Scientist: The binder covers a face of several strands, plus neighbouring loops, on emfourin, a protealysin inhibitor from an unclassified Zunongwangia.

The target sequence is: MKIHCAKSGGFMGRLQSCTLELDELNPSENEAFKEVVKKKDLRDENARDSFVYCFSFEENNIPKEINIEESLIQENMQAFIDKVNSKLT

The starting binder is: MLPQVPPNLFRFPKEFDRFKPEIKSIQKEQEKVEQGQMDRKAIKRLLKKIRRLIRRIRREMKRKRLKRMLIRLLRKWRRLAKLRLRRLQ

Co-folded model of the target and the binder:
Amino acid sequence: MKIHCAKSGGFMGRLQSCTLELDELNPSENEAFKEVVKKKDLRDENARDSFVYCFSFEENNIPKEINIEESLIQENMQAFIDKVNSKLT
Amino acid sequence: MLPQVPPNLFRFPKEFDRFKPEIKSIQKEQEKVEQGQMDRKAIKRLLKKIRRLIRRIRREMKRKRLKRMLIRLLRKWRRLAKLRLRRLQ
């Protein structure tokens, strides 16, 4: 399963993206990804210079799309977010 | 349709890939604005590109979360470019 990732925002505005295979995740990263999926959308709020992530994937042939404001990322999601950031270009 | 399109390949990657080259091109021009490397004429052309792309994305992109994220980014770049243009007058 592929996870399509996009990250946008920051002070001057940047767009970064990557694609991850689910099997690239170690157990900690996989547990963190499950937490991201569980929370769905963490609302894209008013922070002027914050980053927002968009994750798109397919679960049981059902397409899913999730936006997460960077400031609302929880500790139990961080391992997955760190993996994403390491692959963004 | 002779080549079969896999169920998920047509959705997020195609919409993102469709607009990504132009967004990245605008990002490079926006970096030049930040570095003070664009004259008034170049900035006016950049503003035109941004406005046209926002309209195209609103009209053509169906993925709501990706659309919202990209429009937010483009609006940020438009605001920054307009500020720079005023400083050159």

How do they meet?

Colleague: Mainly through binder helices 1 and 3, which lie over target A6, L15, V52 and C54, the loop from G10 to G13, and the strand carrying E65. Every structure and binding outcome here is computed, not measured.

Scientist: Each round changes the binder and compares it with the template, the best design so far. What does R65->H do?

Colleague: It is predicted to improve binding, and becomes the template. At the start of helix 3, arginine forms a salt bridge with target D41. Histidine gives that up but packs against target E65 and N67, with backbone hydrogen bonds to both. Fit along this strand may matter more than the charge pair.

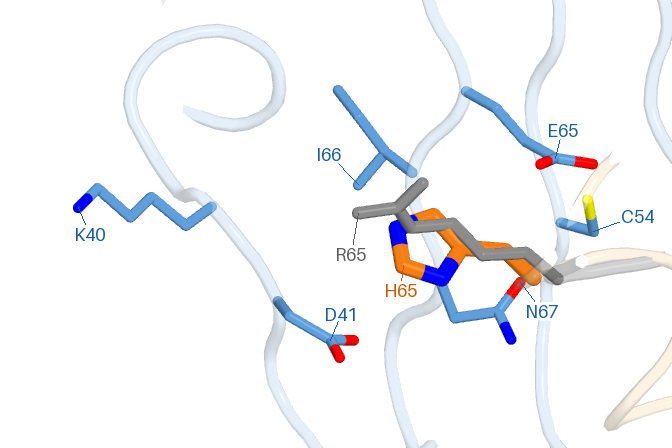
R65->H near target D41, E65 and N67, with the old side chain gray, the new one orange and target residues blue. The close-ups each come from a single predicted structure, whose polar contacts are dashed; the text goes by what most predictions agree on, which may be fewer bonds.

Scientist: And M69->Q, further along helix 3?

Colleague: The predicted effect is neutral, so methionine stays. It rests against target A6, S8, V52 and C54. Glutamine loses C54 but hydrogen-bonds to S8 and the backbones of A6 and V52, which may offset the cost of burying a polar group.

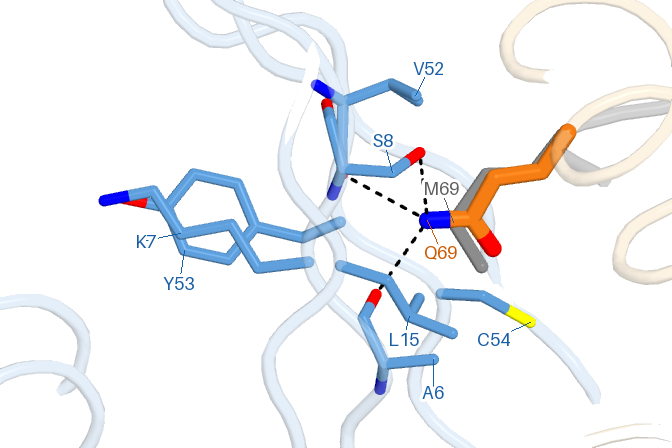
M69->Q among target A6, S8, V52 and C54.

Scientist: What about Q30->L in helix 1?

Colleague: It is strongly disfavored by the calculation, and no reliable complex emerges. The glutamine has no lasting contact with the target, so the contacts don't explain this.

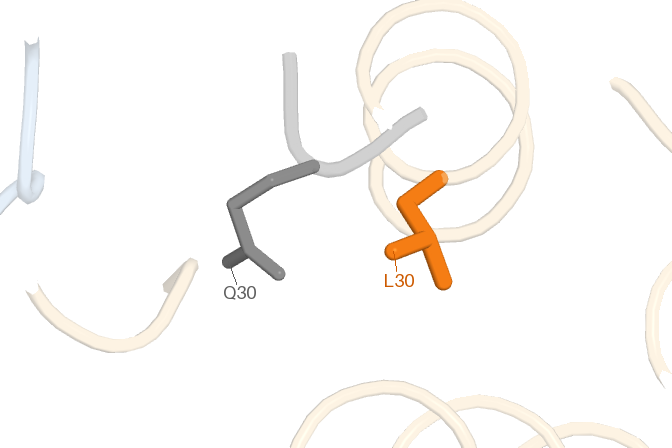
Q30->L, with no target residue close enough to draw.

Scientist: How does L73->R fare?

Colleague: It is predicted to impair binding greatly. Leucine in helix 3 lies against target G13, R14 and L15, whereas the arginine variant has no dependable placement. A long, charged side chain probably suits this close packing poorly.

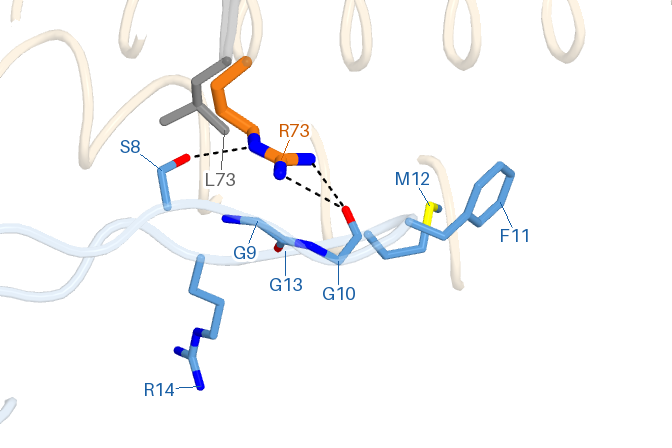
L73->R beside target G13 and R14.

Scientist: Suppose we combine R11->N + I23->Q + R68->S.

Colleague: The predicted effect is negative. Position 11 has no stable contact either way, and position 23 still touches target L15, though with a polar side chain. Serine 68 loses arginine's salt bridge to target D41, and binder K24, Q27 and W77 each lose a hydrogen bond to the target backbone. No single replacement can be blamed.

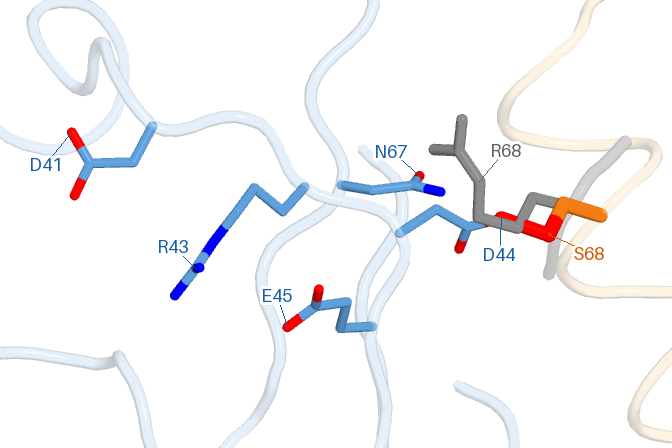
R68->S near target D41 and R43.

Scientist: And K20->L?

Colleague: The calculation is essentially indifferent, and the template stands. Lysine in helix 1 hydrogen-bonds to target S17, while leucine only grazes L15 and S17. That bond seems dispensable.

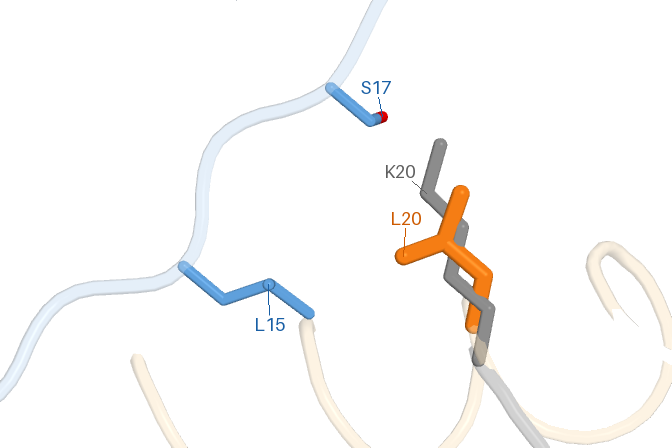
K20->L beside target L15 and S17.

Scientist: What happens with L70->W?

Colleague: The predicted effect is strongly negative. Leucine in helix 3 nestles against target L15; with tryptophan, the binder's position becomes uncertain. The double ring may be too bulky there.

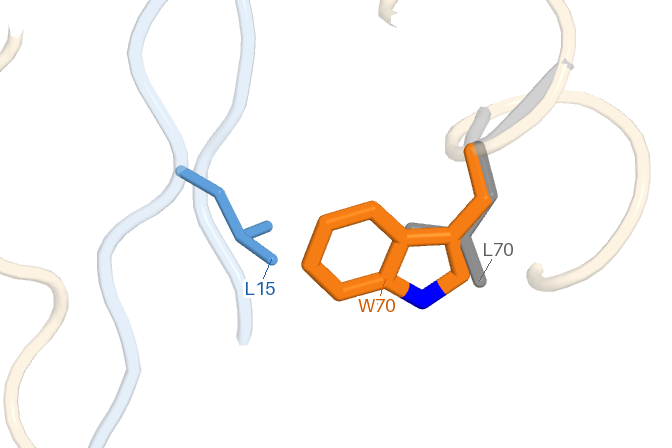
L70->W near target L15, with the variant laid onto the earlier pose.

Scientist: What about R63->E, in the loop before helix 3?

Colleague: The calculation heavily disfavors it, giving no credible docking. Arginine lies against target E65, so glutamate would plausibly bring two negative charges together.

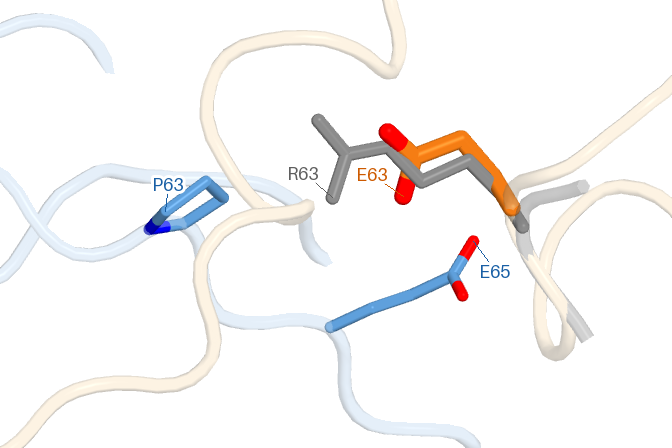
R63->E near target P63 and E65, with the variant laid onto the earlier pose.

Scientist: How does R11->F + K64->Q + R72->K compare?

Colleague: Predicted binding is about the same, so none is kept. Phenylalanine 11 gains packing against target F57 and E58, and position 64 still just brushes target E65. Lysine 72 keeps the salt bridge to target E69 but loses arginine's hydrogen bond to the A47 backbone. Gain and loss may cancel.

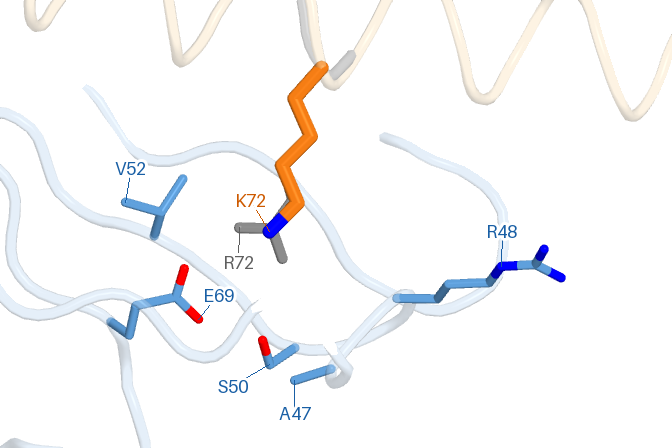
R72->K near target A47 and E69.

Scientist: And F16->Y in helix 1?

Colleague: It is predicted to impair binding sharply. Phenylalanine covers target A6, L15 and S17; tyrosine keeps the latter two but loses A6. Its hydroxyl may keep the ring from settling into this largely nonpolar spot.

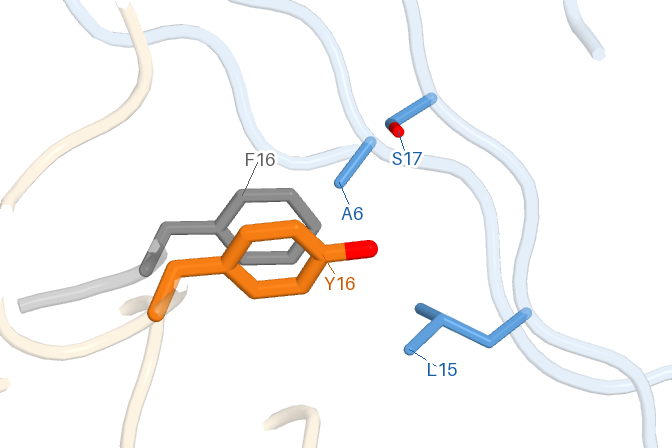
F16->Y among target A6, L15 and S17.

Scientist: What comes of F12->A + F16->T + W77->R?

Colleague: A large negative predicted effect, with no trustworthy complex. Three aromatics go at once: F12 from target H4, F16 from the patch around target L15, and W77, which hydrogen-bonds to the backbone of target M12 and G13. Their shares can't be separated.

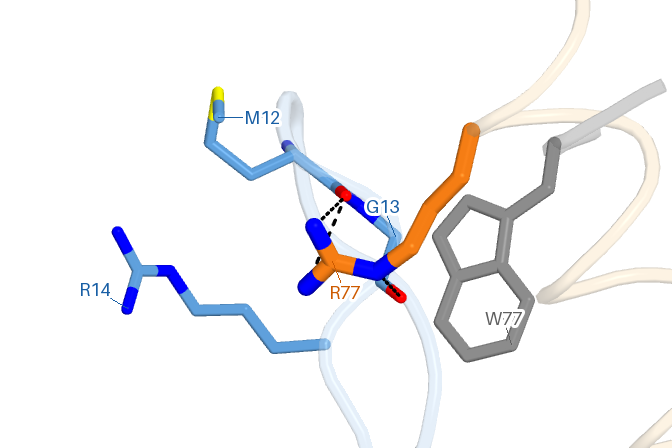
W77->R beside target M12, G13 and R14.

Scientist: And F12->W?

Colleague: It is favored by the calculation and joins the template. Phenylalanine, early in helix 1, packs only against target H4. Tryptophan also reaches C5, A6, C54 and S56, so the larger ring appears to cover surface left open across neighbouring strands.

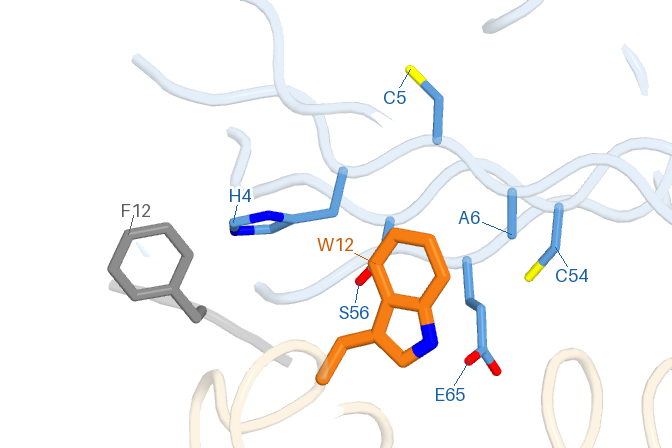
F12->W near target H4, A6, C54 and S56, with the old binder laid onto the new pose.

Scientist: What does Q27->E + E34->V + M69->Q do?

Colleague: The set is strongly disfavored by the calculation, and its docking is unresolved. In the template, Q27 hydrogen-bonds to the target L15 backbone, E34 touches target M12, and M69 sits on the strands. M69->Q alone is neutral on the earlier template, which casts suspicion on the other two, or on the combination.

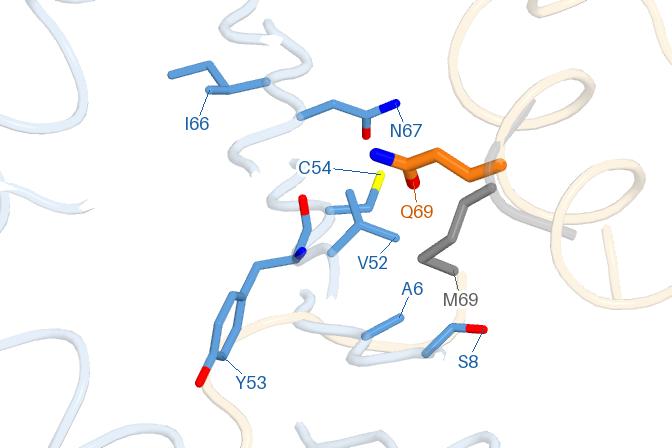
M69->Q near target A6, S8, V52 and C54, with the variant laid onto the earlier pose.

Scientist: How about W12->H + Q27->Y + M69->V?

Colleague: Together they are predicted to impair binding severely, leaving no convincing arrangement. Smaller side chains at 12 and 69 probably uncover the strands around target A6 and C54, and tyrosine may disturb the bond to target L15. None is tested alone.

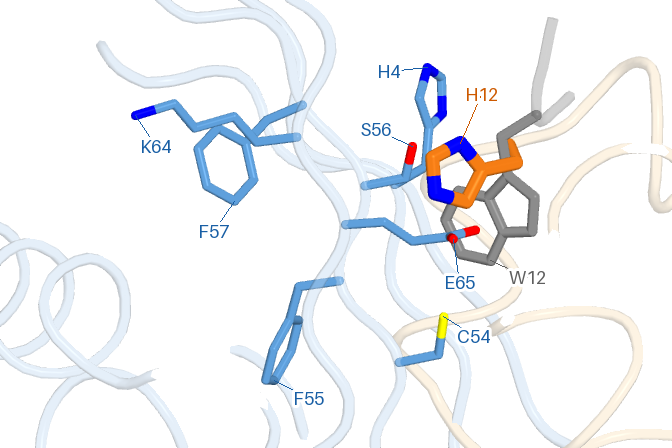
W12->H near target H4, C54 and S56, with the variant laid onto the earlier pose.

Scientist: And Q27->D + M69->F + L73->H?

Colleague: The predicted effect is very negative, and the model cannot place the binder reliably. Aspartate lacks glutamine's hydrogen-bond donor, phenylalanine is stiffer than methionine against the strands, and histidine brings polarity beside target G13 and L15. Any of these could contribute.

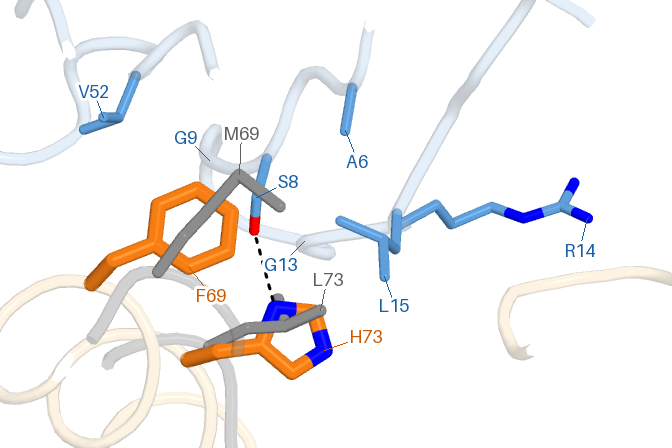
M69->F + L73->H near target A6, S8, G13, L15 and V52.

Scientist: What about A42->Q + R63->Q + K76->H?

Colleague: The predicted effect is positive, and all three enter the template. Position 42, in helix 2, stays off the interface, and glutamine 63 only skims target E65. Histidine 76 keeps hydrogen bonds to the backbone of target G10 and F11, while losing lysine's loop packing, its bond to R48 and its salt bridge to D49. Binder W12 gains a hydrogen bond to target E65. Credit can't be divided, but position 63 apparently needs no positive charge in this combination.

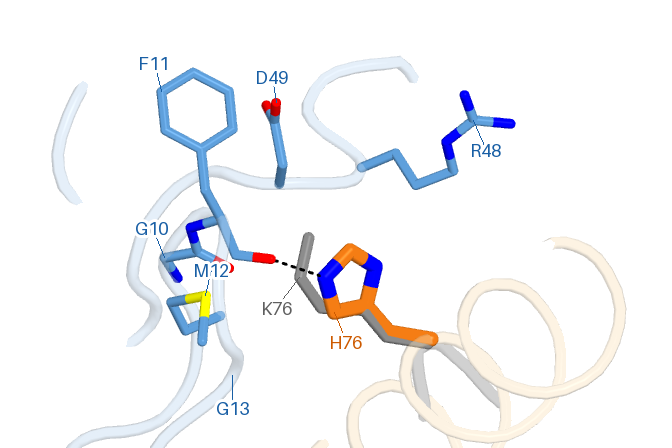
K76->H near target G10, F11, R48 and D49.

Scientist: And K20->M + Q27->E + L47->I?

Colleague: The calculation strongly disfavors this set, and no secure binding mode appears. Position 47 makes no regular target contact, and K20's bond to target S17 already looks expendable. That suggests Q27->E, since glutamate cannot donate a hydrogen bond to the target L15 backbone, but it is never tested alone.

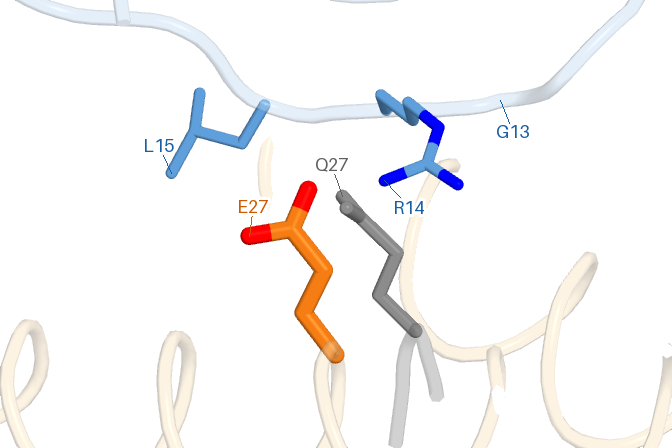
Q27->E beside target G13, R14 and L15.

Scientist: Which design is best overall?

Colleague: The one carrying F12->W + A42->Q + R63->Q + R65->H + K76->H. It has a confidently modelled interface and is predicted to bind far better than the start.

Its sequence is: MLPQVPPNLFRWPKEFDRFKPEIKSIQKEQEKVEQGQMDRKQIKRLLKKIRRLIRRIRREMKQKHLKRMLIRLLRHWRRLAKLRLRRLQ

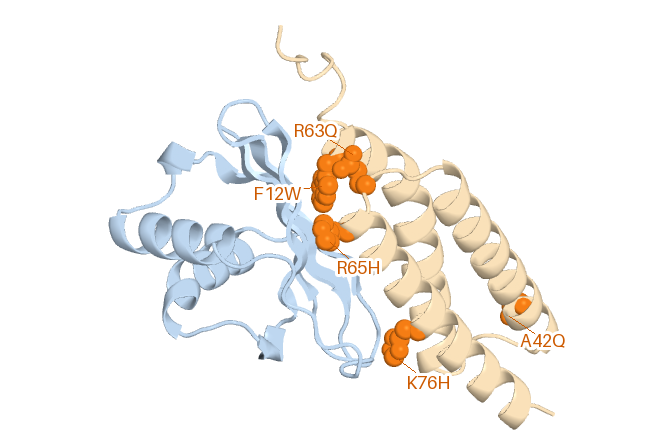
The whole final complex, with the target pale blue, the binder pale orange and side chains that differ from the start as orange spheres.

Scientist: So what does this target want from a binder?

Colleague: The predictions favor close packing across its strands: tryptophan at binder position 12, phenylalanine at 16, methionine or perhaps glutamine at 69, and leucines at 70 and 73. Around that core they favor hydrogen bonds to the target backbone, with histidine at 65 and, less certainly, Q27, H76 and W77. The salt bridges from positions 65 and 76 look expendable.

They argue against tyrosine at 16, tryptophan at 70, arginine at 73, glutamate at 63 and, for unclear reasons, leucine at 30. Every set that replaces Q27 also fares badly, so keeping it is the cautious choice.